Designing a minibinder against an Lrp family regulator

A phenylalanine on a loop was the landmark of this site, an aromatic ring set near acidic residues beside a group of beta strands. It belonged to the target, a DNA-binding transcriptional regulator of the Lrp family from Leifsonia. The binder was a 94-residue miniprotein, and a script chose replacements to try on the best design so far, the incumbent. All structures and outcomes described here were predicted by computer, and none was measured in an experiment.

Target sequence: MSHSIDSTDRSLLTLLVRDAGMSAAVLASRIGETPANCLKRIADLTAAGHIAGYRAVRGFPDPDERPSVVVFLIERDRTMSGKDVLRSVQFIPEVLSCDVGDGEFDILLRIQVTSPERVDELESLFSKQVGVESVRVVRPLSTMSVT

Starting binder: ESFLIFEAGGYKAELIKDGKLIIFTIFDAETNEQLATLSRGKKSGFKASIKSDDFKEALVKIFKANGVPVIDPDSPDFDEESIEEMLEEFIKKQ

Modelled complex:
């Protein structure tokens, strides 16, 4: 039976998702708990699977060194399993996300790449898989920010 | 075929347009959590896949920052049809 989470647990999860390096003292202050209780809640949340782990998010402060993100739109024959594409995705470290649509699109991959040659390799890989009808690569034209 | 990225108020959105296919995905800009996907495809009309209650705030901030008239997110008029209309207006401004 899954450990049920209360409103304090939800506040804690929200804070940790935004800054996992926040100290127990700061967390406790923010949610109105003791540091000891915060640490216990984190341990319980982790044991129950509500915290799956922690990862460093690597930044690229120099824009010239940032990898590109490209989107792969993959159409497949829905009478076939399609597991080959989804299985392939787990062995491609550049894949940031994989969305599976329900009628409006089939598979959308967000892939972080550093070279056009790698994009071509991945396009070819997916195009040759059984049940794949088309692969389209969409590259970003611009990023717009409003401060 | 276009892929545009927008950031406003701590949120990020990606607009993908490929022929008649529209995919608009909204993220928390700090965590990259997907909050919602708004899409329209060749086989189906408009579809909203909502993953977080924060999607309304994110949508309003991104659309308002881009000059789109927005509906009060707490109004009962903030429905799937109104979201589609705001998205269409947003796309027109691009």

In the starting model, that phenylalanine, F105, lay against L21 and I23 on the binder's third strand. The binder's first strand paired through backbone hydrogen bonds with the target stretch from L141 to V146, while binder F3 and I16 rested on target V71. Salt bridges joined binder E14 to target R110, and binder E1 and D18 to target R136.

The first candidate was E1S, and its predicted consequence for complex formation was a gain. At the binder's N-terminus, serine traded the salt bridge to target R136 for a hydrogen bond. New packing appeared elsewhere, with binder F3, L4 and S39 meeting target V70, L141 and F105, respectively. Since binder D18 already paired with the arginine, a second acid may have been dispensable. E1S was carried forward.

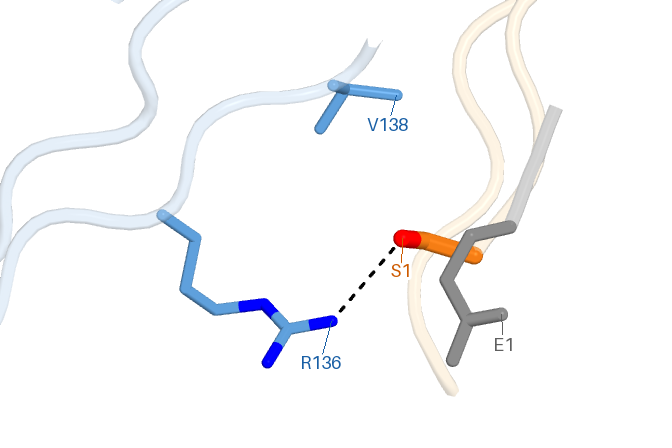
E1S beside target R136 and V138, with the old side chain in gray, the new one in orange and the target's residues in blue. Throughout, dashed lines are the polar contacts of just the one model drawn; the text goes by what most predictions agree on, which may be fewer bonds.

Next came I23L. Relative to the incumbent, predicted affinity was lowered. The isoleucine on the binder's third strand had nestled against target F105 and L108, and with leucine the complex could not be modelled reliably. The two side chains are the same size, but isoleucine branches closer to the backbone and generally suits strands better, so shape may have mattered here. I23 stayed.

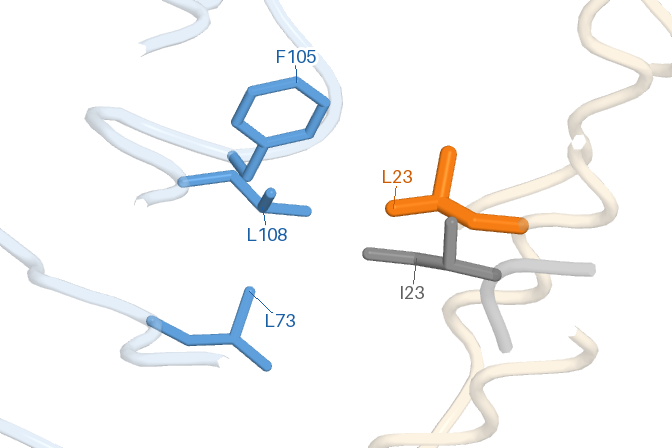
I23L with target L73, F105 and L108.

D18L+I23T, applied to the incumbent, yielded a far looser binder in the prediction. On the binder's second strand, D18 had touched target L73 and formed a salt bridge with R136, which leucine cannot do. Threonine kept the branching at binder position 23 but offered less hydrophobic surface to target F105 and L108. No trustworthy arrangement of the chains emerged, and either replacement could have been responsible. Both were discarded.

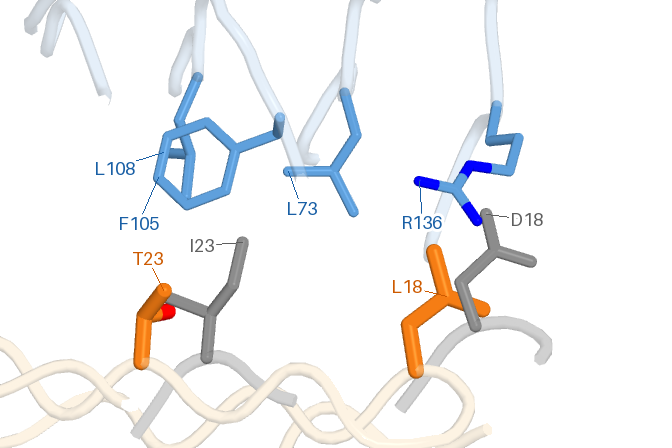
D18L+I23T with target L73, F105, L108 and R136.

For F6L+S39I, the computed effect on binding was a loss. F6 on the binder's first strand had lain against target M144, while S39 on the fourth had contacted target F105 and hydrogen-bonded to E104. The pair removed both an aromatic ring and a small polar side chain suited to an acidic neighbor. The resulting placement was too uncertain to show new contacts, and the incumbent stood.

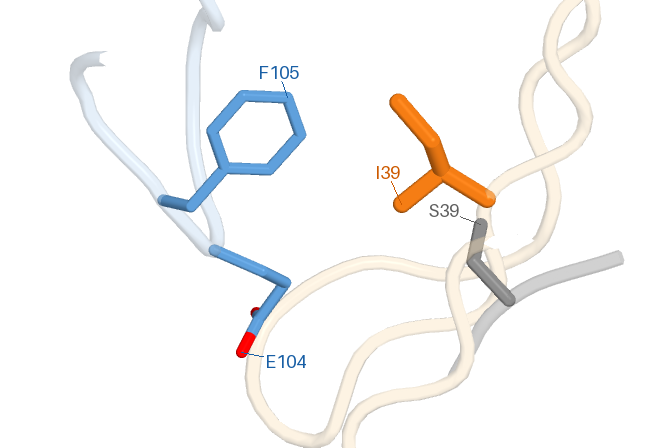
S39I with target E104 and F105.

Then came E7K. Predicted affinity was neither clearly raised nor lowered. Lysine kept the first strand's backbone hydrogen bonds to target M144 and V146, lost a hydrogen bond to S145 while still touching it, and added contact with T143. Elsewhere, binder F3 and T25 stopped packing against target V70 and R110, respectively. Tolerance of a charge reversal suggested that this position worked mainly through its backbone. The candidate was not adopted.

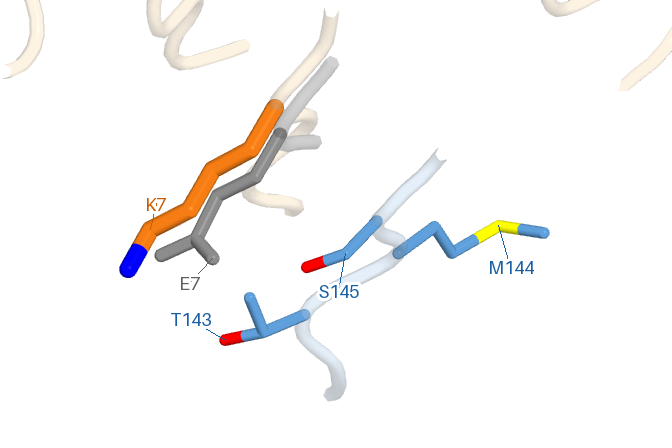
E7K with target T143, M144 and S145.

F3M+S44G yielded a binder predicted to hold the target more tightly. On the first strand, methionine kept the ring's contacts with target V71, V138 and P140, gave up packing with V70 and R139, and added a backbone hydrogen bond to R139 alongside the one to L141. On the fifth strand, binder S44 had only grazed target G103 and E104, and glycine made no lasting contact. Binder I16 also reached target V138 and binder K51 paired with target D99, while binder S1 lost its hydrogen bond. A flexible methionine may have let the strand pairing extend, though neither replacement was tested alone. Both entered the incumbent.

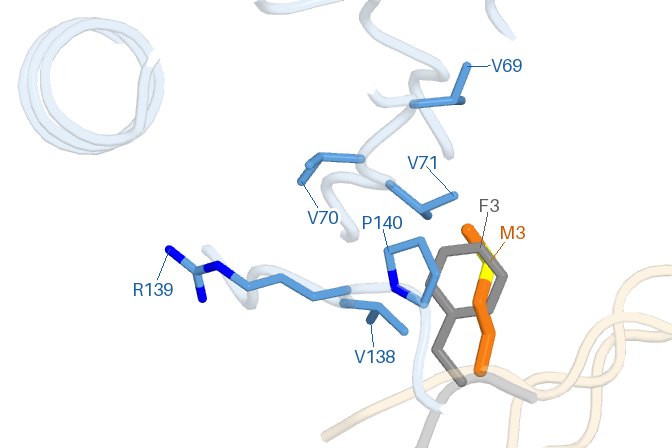
F3M with target V69, V70, V71, V138, R139 and P140.

With I23W+S39N, the modelled consequence for complex formation was a large loss. Tryptophan still reached target L108 but lay along D99, V100 and G101, while asparagine touched G101 and hydrogen-bonded to the backbone of D102. Both binder positions had previously contacted target F105, and now neither did. Binder M3, L4 and D18 lost some packing too. The larger side chains may have shifted the interface, with the new contacts a poor exchange for the aromatic ring. Neither was kept.

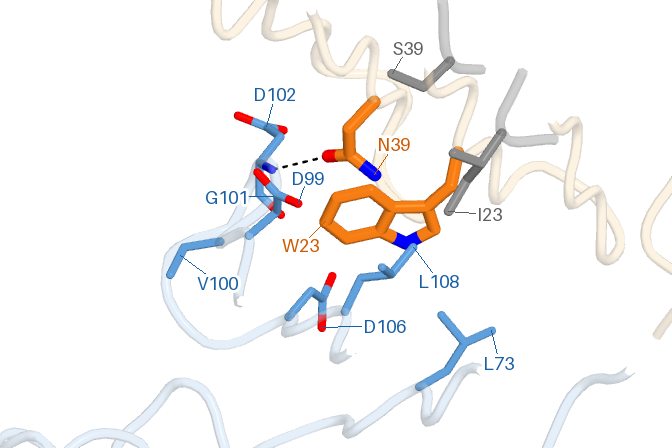
I23W+S39N with target D99, V100, G101, D102 and L108 among the residues drawn.

The next replacement was L4W. Against the incumbent, expected affinity fell. Leucine on the binder's first strand had spanned target L141 and M144, whereas tryptophan met only L141. Along the same strand, M3 lost its backbone bond to target R139 and E7 its contact with target T143, suggesting that the bulky ring disturbed the pairing. L4 remained.

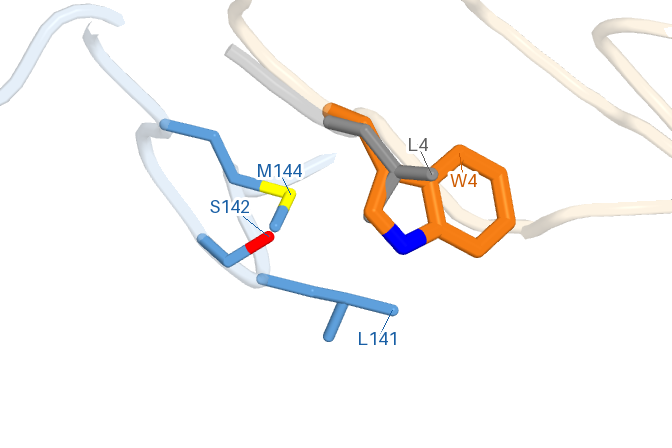
L4W with target L141, S142 and M144.

L4I+D18E produced a looser binder in the model. Isoleucine left target L141 and M144 and merely brushed S142. Glutamate preserved the salt bridge to target R136 but lost the shorter aspartate's packing against that arginine and L73. Binder L21 also came away from target F105, and binder T25 from target R110, although new backbone hydrogen bonds formed elsewhere. Preserving chemical class was apparently not enough to preserve the fit, and the pair was dropped with the cost of each unresolved.

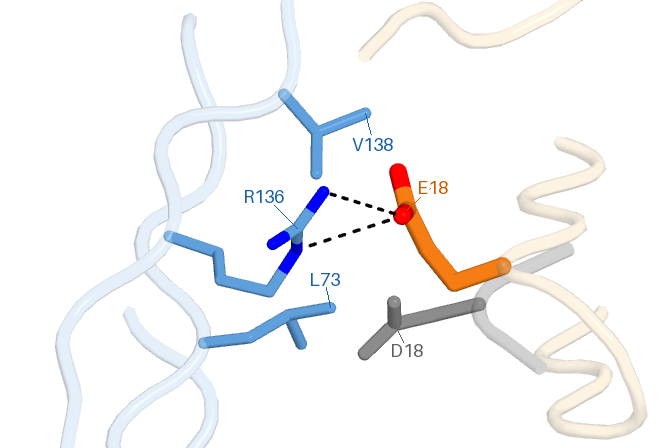
D18E with target L73, R136 and V138.

For A8V, the predicted effect on binding was a gain. Alanine at the end of the binder's first strand had scarcely reached target V146, and valine packed against it. A somewhat larger hydrophobic side chain that favors strands plausibly suited this spot. The gain came despite the loss of binder L4's contact with target M144 and of salt bridges from binder K51 and D54 to target D99 and R18, respectively. A8V joined the incumbent.

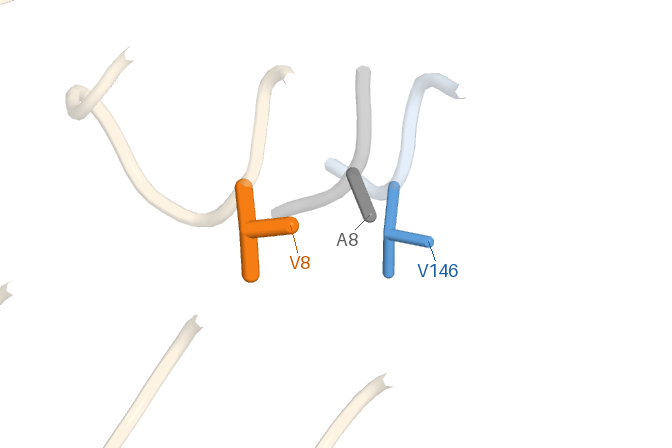
A8V with target V146.

K51P followed, and computed affinity stayed about level with the incumbent's. In this binder loop, neither the lysine, now without its salt bridge, nor the proline held a consistent contact with the target. A backbone hydrogen bond appeared between binder G41 and target E104 without evident benefit. K51 was retained.

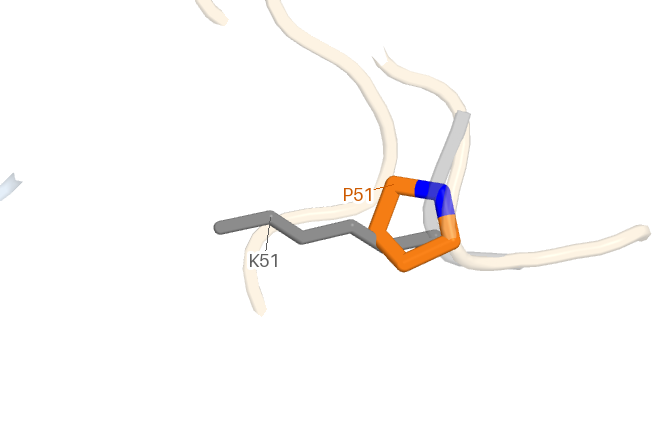
K51P, with the old binder laid onto the new pose and no target residue near enough to draw.

G10T+D28L yielded a binder predicted to be roughly equivalent to the incumbent. Binder position 10, in a loop, and position 28, on the third strand, had no stable hold on the target before or after. Binder V8 lost its packing against target V146, a hint that this contact alone might not explain the earlier gain. The pair was set aside.

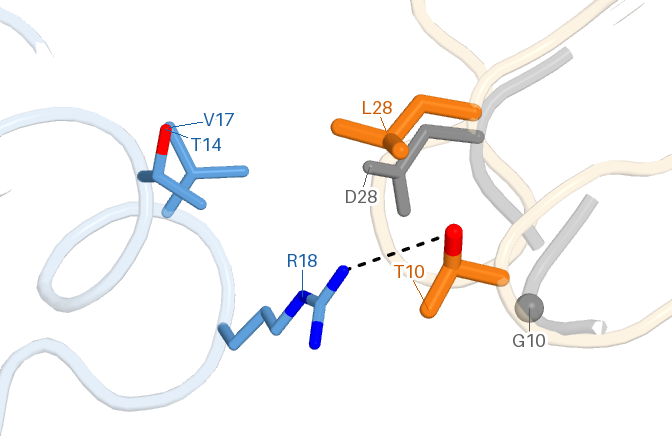
G10T+D28L with target T14, V17 and R18.

I50K made no appreciable difference to modelled complex formation. Neither side chain at this fifth-strand position engaged the target steadily. Binder S1 regained its hydrogen bond to target R136, and binder K47 gained polar contacts with target D102 and E104. Such contacts compete with water, which may be why they added so little. The incumbent was unchanged.

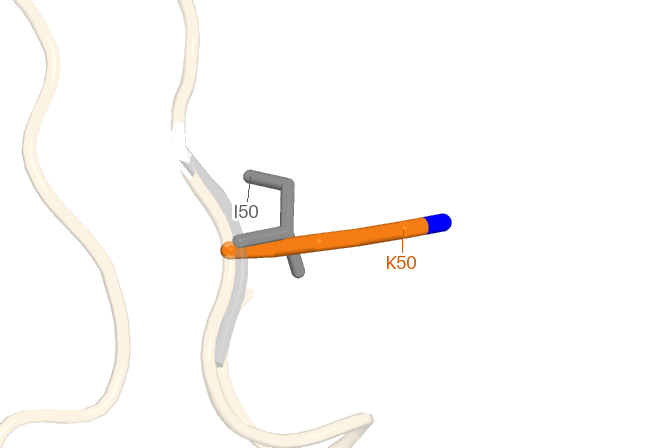
I50K, with no target residue close enough to be shown.

The next candidate was S2D+T25D. Predicted affinity dropped sharply. Binder position 2, in the N-terminal loop, touched target L141 with either side chain. On the third strand, T25 had hydrogen-bonded to target R110, and aspartate made a salt bridge there but also sat close to target D99. Repulsion between the acids may have outweighed the new ion pair, although a cost from S2D could not be excluded. Both were rejected.

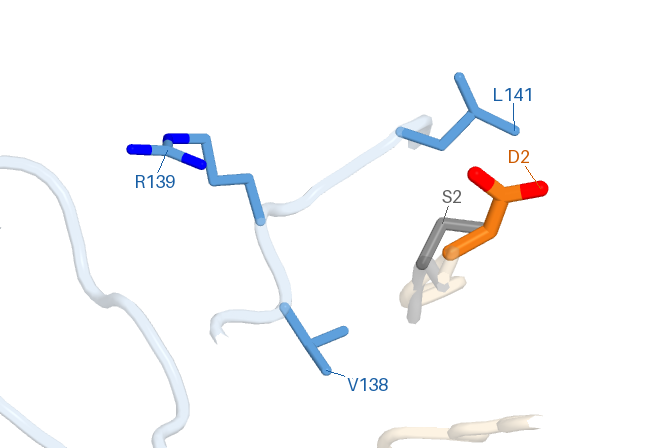
S2D with target V138, R139 and L141.

E7K+K42R, applied to the incumbent, yielded a tighter predicted binder. K7 again kept the backbone bonds to target M144 and V146 and lay against T143 and S145, without glutamate's hydrogen bond to S145. In a binder loop, arginine at position 42 maintained lysine's salt bridge to target E75. Arginine can engage a carboxylate through paired hydrogen bonds, and E7K alone had been neutral, but that was on an earlier incumbent and K42R was never isolated. The contacts did not settle the cause. Both replacements were kept.

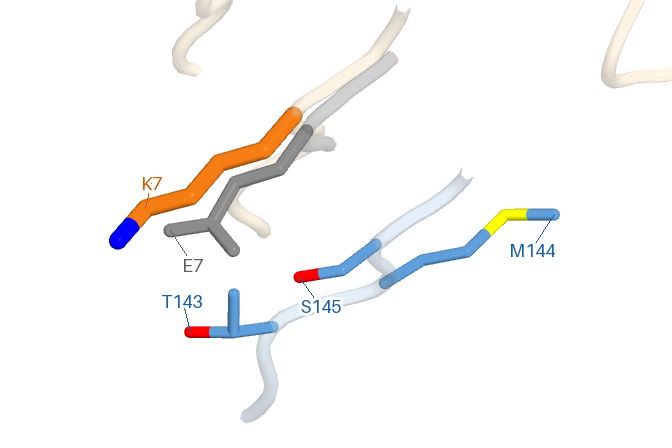
E7K alongside target T143, M144 and S145.

The best design overall carried E1S+F3M+E7K+A8V+K42R+S44G. It was predicted to bind far better than the starting binder, and its interface was modelled with confidence.

Final binder: SSMLIFKVGGYKAELIKDGKLIIFTIFDAETNEQLATLSRGRKGGFKASIKSDDFKEALVKIFKANGVPVIDPDSPDFDEESIEEMLEEFIKKQ

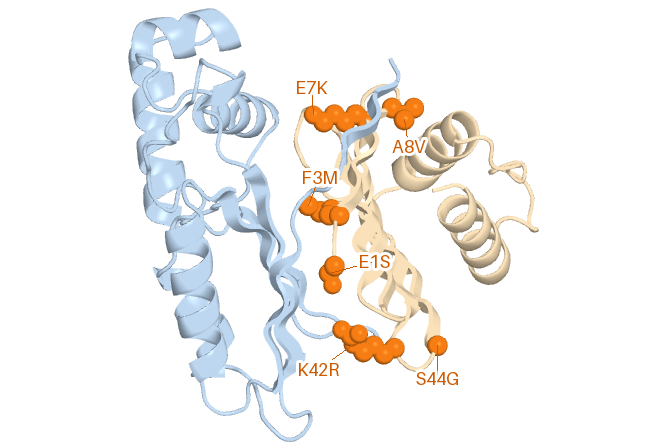
The whole final complex, with the target in pale blue, the binder in pale orange and side chains that differ from the start as orange spheres.

Against this target, the predictions favored a binder whose first strand paired with target R139 through V146, using the backbone of binder positions 3, 5, 7 and 9. Hydrophobic side chains accompanied that pairing: methionine at 3 against target V71 and P140, leucine at 4 against L141, isoleucine at 5 against T143, phenylalanine at 6 against M144 and valine at 8 against V146. Binder position 7 accepted either charge, and position 1 did better with serine than glutamate.

Across the neighboring strands, the favored designs kept binder I16 on target V71 and V138, and gathered binder L21, I23 and the small S39 around target F105. Complementary charges surrounded this patch, with binder E14, D18, R42 and K47 facing target R110, R136, E75 and D102, respectively, and a neutral threonine at binder position 25 hydrogen-bonding to R110.

The clearest things to avoid in the binder were leucine at 23 and tryptophan at 4, each of which lowered predicted affinity alone. Paired replacements also cautioned against threonine or tryptophan at 23, larger side chains at 39, replacing D18, and placing an acid near target D99. Replacements at binder positions 10, 28, 50 and 51, which lacked a steady grip on the target, left predicted binding about where it was.